Designing a minibinder against UDP-N-acetylglucosamine kinase

The target is UDP-N-acetylglucosamine kinase from Eubacteriales.

Target sequence: MKREFPNPRTLIIFTGGPGTGKSGTAQRFLDYLGNDEIVKISYDQIKEKNWDIFGFDNEKQKDRLNWFSLEEFYLTIQKRMWENKTILIEYPFYQRHKPKLQELLDESGYSAVTICLYTDMETVYRRGAKRDKGEDRHPGHLLNQYHMETYTPAQLHSVNRIQPTFEEFTAGIAHKEYNINLGLDILVDVTDFGRISYEEIYRRIVEYQS

Starting binder sequence: SLVEGDLERAEELVRLATDDSEAAAENHKEIVGLFKRLGDVQSPRVREALIELSQVIAKHKAAFSRELRARLRKFITA

A model of the two together, with the target as the first chain:
Amino acid sequence: MKREFPNPRTLIIFTGGPGTGKSGTAQRFLDYLGNDEIVKISYDQIKEKNWDIFGFDNEKQKDRLNWFSLEEFYLTIQKRMWENKTILIEYPFYQRHKPKLQELLDESGYSAVTICLYTDMETVYRRGAKRDKGEDRHPGHLLNQYHMETYTPAQLHSVNRIQPTFEEFTAGIAHKEYNINLGLDILVDVTDFGRISYEEIYRRIVEYQS
Amino acid sequence: SLVEGDLERAEELVRLATDDSEAAAENHKEIVGLFKRLGDVQSPRVREALIELSQVIAKHKAAFSRELRARLRKFITA
């Protein structure tokens, strides 16, 4: 069953701290909607693409390539807005990212919905650690030197993958405000993924736009 | 000016690469030369053209040599 929004010119923003399951929850929401016309734009996928085609030799190069990827991310959103597409984005956006997203919305006249995922810090910490151990995670997330043509899994073993302590992790994100509150603001508790009501999220968006 | 001519040629090469990846590969020396000349001009048009080129490269990696991709990386990350 295909679900539509009253305003097709909508930017759906999934945000929340690292480890809140943004990508998985956003995909399950897309699956619930059953609407293949919605465009998903992932900053992480753009970074991974650019890491593969260009590579990086050190942290400074990686940061500059990530900045280039961020420019590409915003441009891609803008182009899809020109095409009047319904757009879904997901990333741990925080207050630093809000001005540019607001600018894109103002220039396009798009309706925004912020879906901010949250849970307790211990759950976030454990989920993040599990994700970083997964074999499907692109190695560029974990490395400060990466070239697709010469990469081997042994390179992940050769870097000392000491995970931060809970206290180090908490301190590292203490000043980030992930609820950027653009347009309709929906807070979603993701402690138990099985209790998320995608129908309720959809209903709130439809009501907001009606 | 000469910078504007280089921008127009770079935009044309990106459009050709979008339509025919073999043409982009044949022009790869010209692509490097253009972006090296443009590297001292940090305009939004140059950044946008380079972004579009990166998207073509991702779709047609076999048509774009490792040498070209490495040269563009140095330009992007300079």

All structures and binding effects described here are predicted by computer, and none is measured.

What happens when p.Arg47Glu reverses a charge in the binder's third helix?

Result: The swap is predicted to be harmless, but brings no gain and is not kept. Arg47 forms a salt bridge with the target's Glu71, whereas glutamate rests against that residue with a like charge. The expected repulsion makes no clear difference, suggesting that the bridge contributes little.

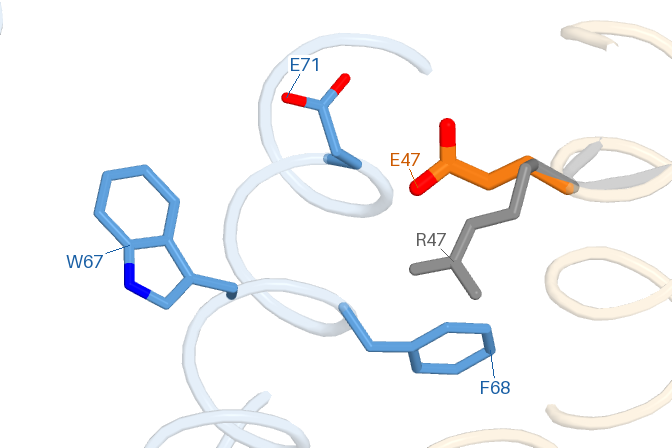
The p.Arg47Glu swap, with the old side chain in gray, the new one in orange, and target residues Trp67, Phe68 and Glu71 in blue. Only one of the repeated predictions is pictured each time, with dashes for its possible hydrogen bonds; the text counts only contacts that most of the models share.

What do p.Glu4Asp in the first helix and p.Gln55Arg in the third do together?

Result: Predicted binding stays about the same, and neither swap is kept. Binder position 4 makes no lasting target contact with either side chain. Gln55 hydrogen-bonds to the target's Glu72, while the longer, charged arginine forms a salt bridge there and also hydrogen-bonds to the target's Thr76.

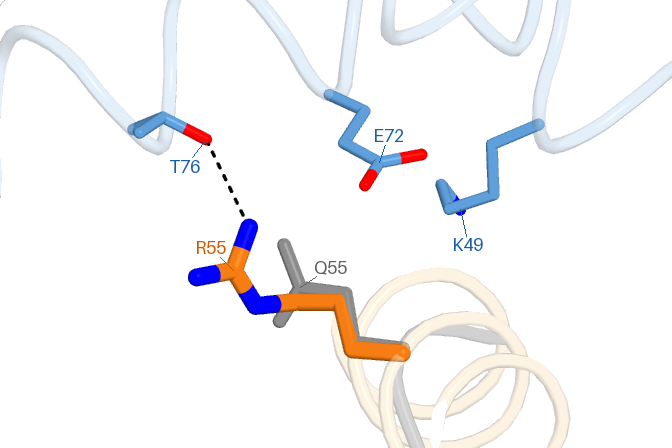
The p.Gln55Arg swap beside target residues Lys49, Glu72 and Thr76.

How does the binder respond to p.Thr77Ile in its fourth helix?

Result: The change is predicted to be neutral and is set aside. Isoleucine preserves threonine's packing against the target's Gln61 and Arg64, but loses the contact with Leu65 and the backbone hydrogen bond to Arg64.

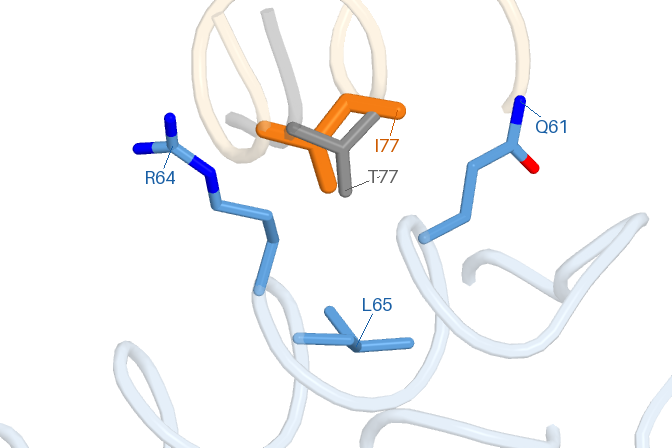
The p.Thr77Ile swap with target residues Gln61, Arg64 and Leu65.

What follows from p.Leu72Pro, also in the fourth helix?

Result: This design is predicted to bind far more weakly and is dropped. Leu72 lies against the target's Phe54, whereas proline has no stable partner. The binder shifts, losing contacts with the target's Phe68, Leu75 and Lys79. Proline cannot donate a backbone hydrogen bond, so it probably distorts the helix.

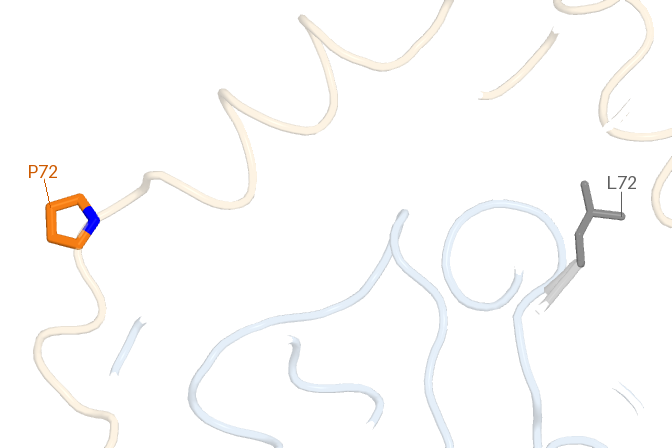
The p.Leu72Pro swap, with the old binder laid onto the new pose and no target residue near enough to draw.

How does a trial combining p.Lys36Glu in the second helix and p.Ile57Val in the third turn out?

Result: The pair is predicted to be helpful, and both swaps enter the best design so far. Binder position 36 has no steady contact with the target before or after. At position 57, the smaller valine touches the target's Ile53, as isoleucine does. These contacts do not explain the gain, and neither swap can be credited alone.

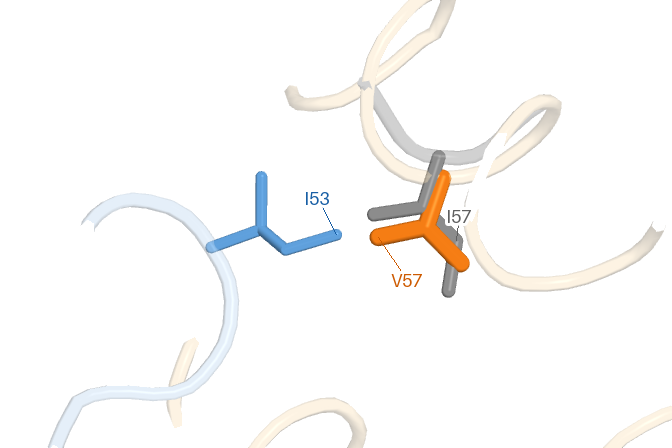
The p.Ile57Val swap next to the target's Ile53.

What does p.Leu72Val do in the fourth helix?

Result: The binder is predicted to bind more tightly, so the swap is carried forward. Valine keeps leucine's contact with the target's Phe54. The binder's Val57 moves from the target's Ile53 to Phe54, its Lys61 meets Ile53, and its Leu50 leaves the target's Phe68. A shorter hydrophobic side chain may let both helices settle better around the Phe54 ring.

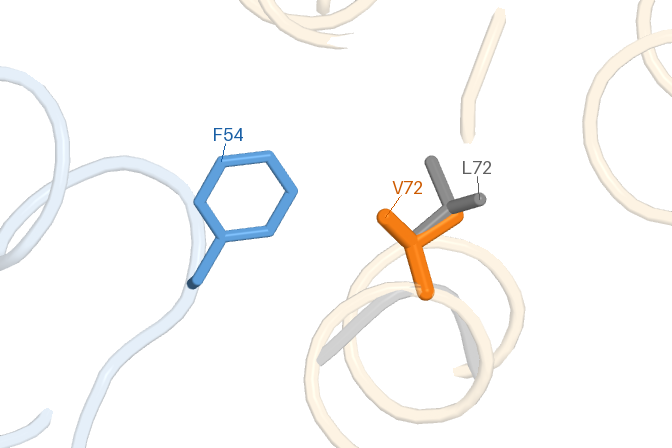
The p.Leu72Val swap beside the target's Phe54.

What if p.Arg69Glu reverses a charge in the fourth helix?

Result: The swap is predicted to be very harmful, and arginine stays. Arg69 rests on the target's Ile53, hydrogen-bonds to its backbone and forms a salt bridge with the target's Glu149. Glutamate keeps none of these contacts, and the binder shifts. It likely suffers both from lacking arginine's hydrogen-bond donors and from repelling Glu149.

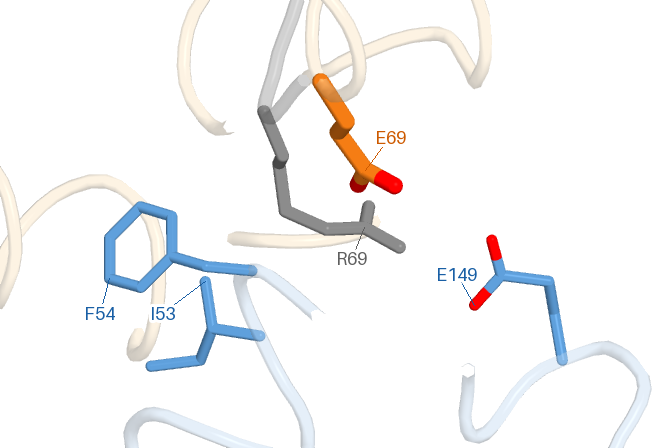
The p.Arg69Glu swap with target residues Ile53, Phe54 and Glu149.

How does p.Phe75Val, which removes a ring from the fourth helix, fare?

Result: Tighter binding is predicted, and Val75 joins the best design so far. Neither side chain holds a contact with the target. Nearby, the binder's Arg73 trades a salt bridge with the target's Asp57 for packing against Gly55. The benefit may come indirectly from how the helix sits, though the contacts leave the cause unclear.

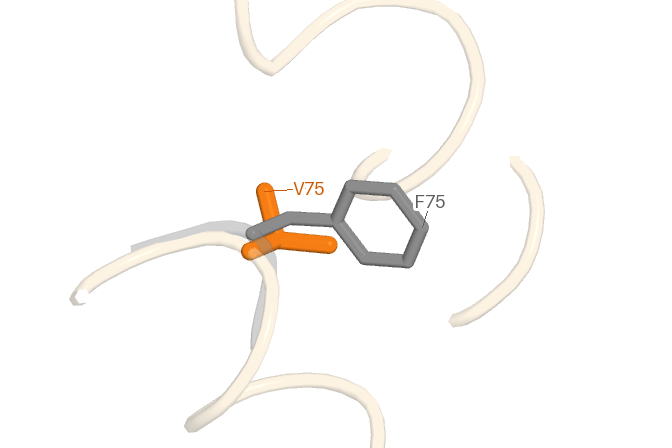
The p.Phe75Val swap, with no target residue close enough to show.

What is the effect of p.Arg47His in the third helix?

Result: Predicted binding hardly changes, and the swap is not adopted. Histidine replaces the salt bridge to the target's Glu71 with packing against Glu71 and Trp67. As with glutamate here, the bridge appears dispensable.

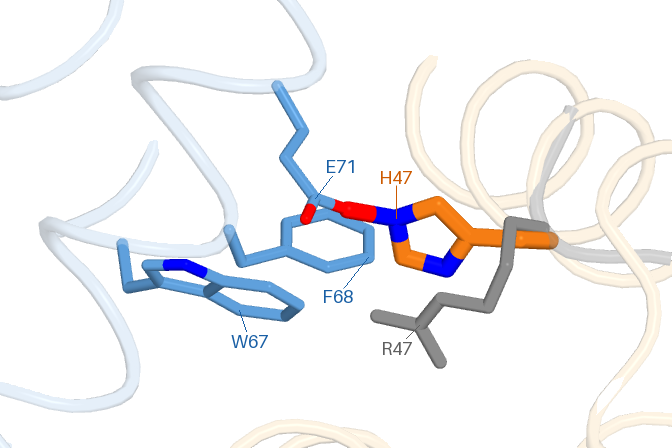
The p.Arg47His swap near target residues Trp67, Phe68 and Glu71.

What comes of pairing p.Lys61Phe, in a loop, with p.Arg66Leu in the fourth helix?

Result: Together they are predicted to be harmless, without improving on the best design so far, and both are left out. Position 61 still touches the target's Ile53, and position 66 the target's Glu149. These packing contacts do not seem to need a positive charge.

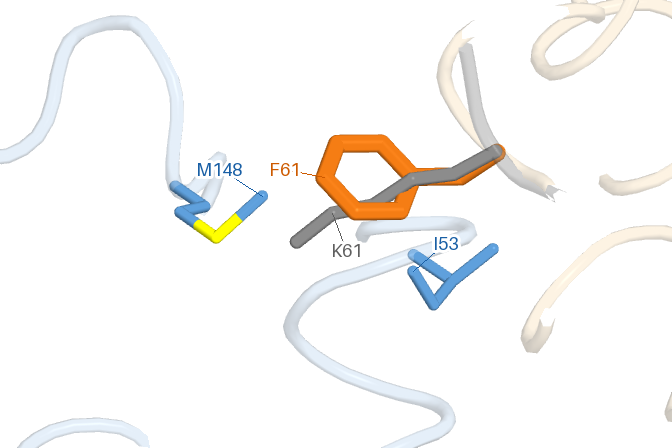
The p.Lys61Phe swap with target residues Ile53 and Met148.

Does p.Thr77Leu, at the end of the fourth helix, alter binding?

Result: No clear change is predicted, so threonine remains. Leucine lies against the same target residues, Gln61, Arg64 and Leu65, and adds a backbone hydrogen bond to Arg64. Packing lost by the binder's Ser54 and Ile76 may offset that addition.

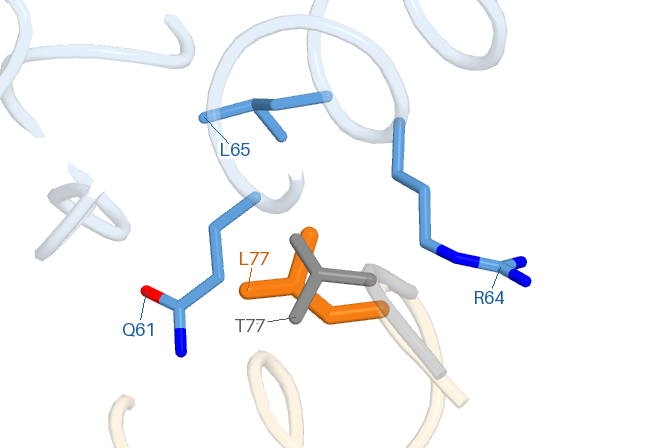
The p.Thr77Leu swap beside target residues Gln61, Arg64 and Leu65.

What happens in a trial of p.Ile51Tyr in the third helix with p.Arg69His in the fourth?

Result: The combination is predicted to be very harmful and is discarded. The binder cannot be placed reliably on the target, so its new contacts are unknown. Before the swap, Ile51 nestles among the target's Phe68, Glu71, Glu72 and Leu75, where tyrosine may be too bulky. Histidine may be too short to reproduce Arg69's bonds to the target's Ile53 and Glu149. Either swap, or both, could be responsible.

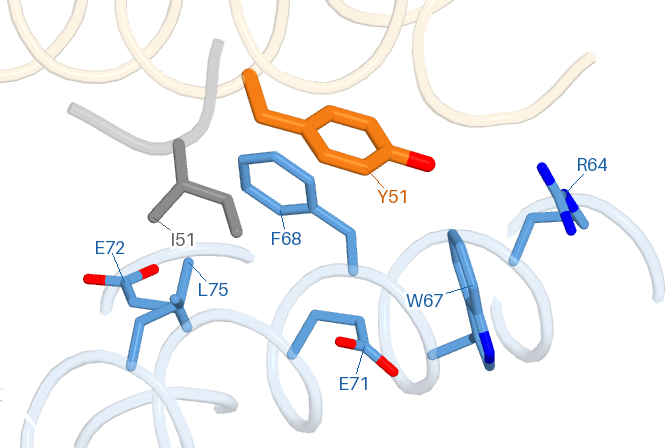
The p.Ile51Tyr swap with target residues including Phe68, Glu71, Glu72 and Leu75.

What does removing a third-helix charge with p.Glu48Gln do?

Result: The swap is predicted to be neutral and is not retained. Glutamate and glutamine are similar in size and both lean on the target's Leu75, a contact that probably depends little on charge.

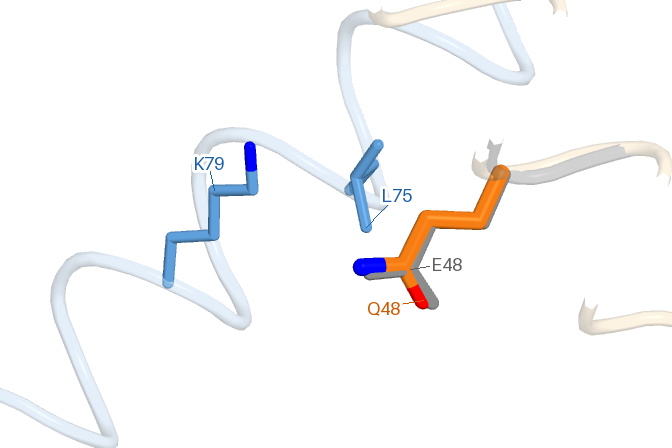
The p.Glu48Gln swap near target residues Leu75 and Lys79.

How about p.Asp19Asn, in a binder loop?

Result: Binding is predicted to be much the same, and aspartate stays. Neither the acid nor the amide makes a lasting target contact, which fits the lack of effect.

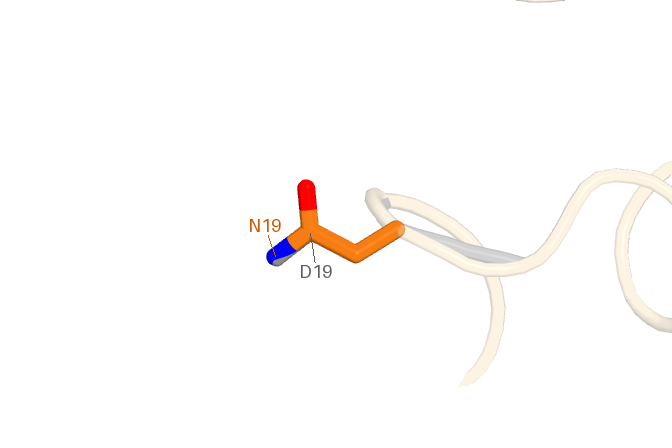
The p.Asp19Asn swap, with no target residue near enough to draw.

What changes with p.Arg73Lys in the fourth helix?

Result: The design is predicted to bind about as tightly as the best design so far, which keeps its arginine. Lysine still touches the target's Phe54, but loses the hydrogen bond to its backbone and the packing against Gly55. A salt bridge with the target's Asp57 may compensate.

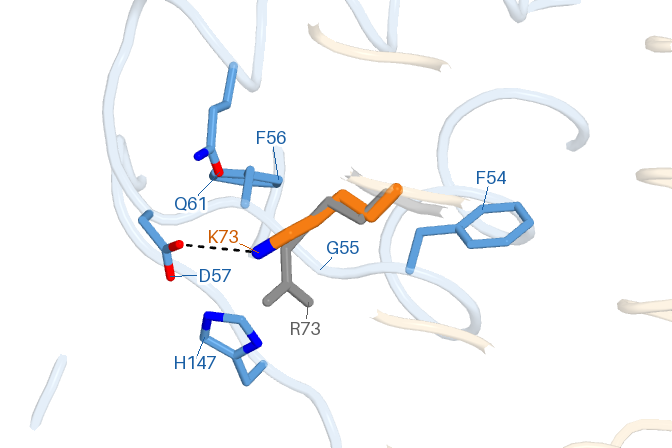
The p.Arg73Lys swap with target residues including Phe54, Gly55 and Asp57.

How do p.Arg69Ile and p.Val72Leu act together in the fourth helix?

Result: This variant is predicted to bind more weakly, and neither swap is kept. Ile69 touches the target's Ile53 and Phe54, but cannot make arginine's hydrogen bond or salt bridge. Leu72, like valine, contacts Phe54, while the binder's Val57 loses its hold on that ring. Earlier trials at both positions suggest that each swap could contribute, but this trial does not separate them.

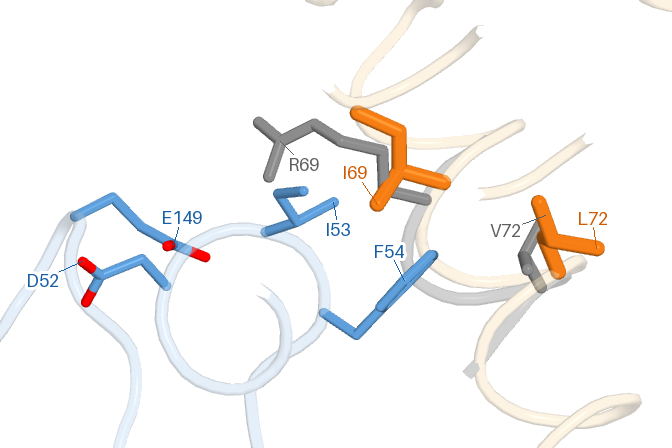
The p.Arg69Ile and p.Val72Leu swaps with target residues Asp52, Ile53, Phe54 and Glu149.

The best design overall carries p.Lys36Glu, p.Ile57Val, p.Leu72Val and p.Phe75Val, and is predicted to bind far more tightly than the start, with a confidently modelled interface.

Final binder sequence: SLVEGDLERAEELVRLATDDSEAAAENHKEIVGLFERLGDVQSPRVREALIELSQVVAKHKAAFSRELRARVRKVITA

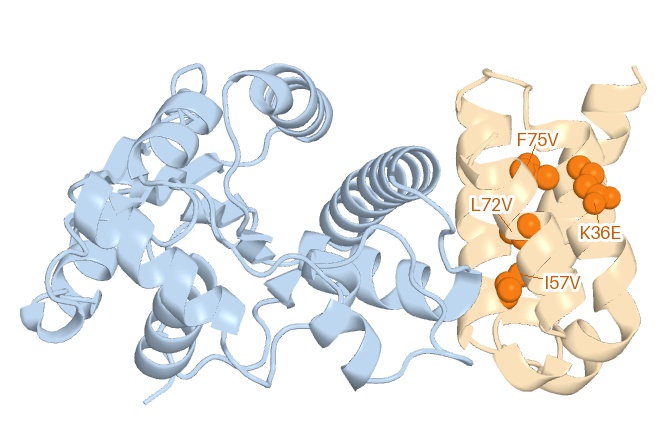
The whole final complex, with the target in pale blue, the binder in pale orange and the side chains that differ from the start as orange spheres.

What does this target want from a binder?

The predictions favor hydrophobic side chains on the binder's third and fourth helices, gathered around the target's Phe54 and Phe68. The binder's Val57, Val72 and Ile76 meet Phe54, while its Ile51 and Ile76 cover Phe68. Valine is preferred to leucine at binder position 72, and to phenylalanine at position 75, outside the direct contacts. At position 69, the predictions favor arginine, which reaches both the backbone of the target's Ile53 and the negative charge of Glu149.

Binder positions 47, 48, 55, 61, 66, 73 and 77 touch the target but tolerate the alternatives tried. The predictions argue against proline at position 72, a negative charge at 69, tyrosine at 51 combined with histidine at 69, and isoleucine at 69 combined with leucine at 72.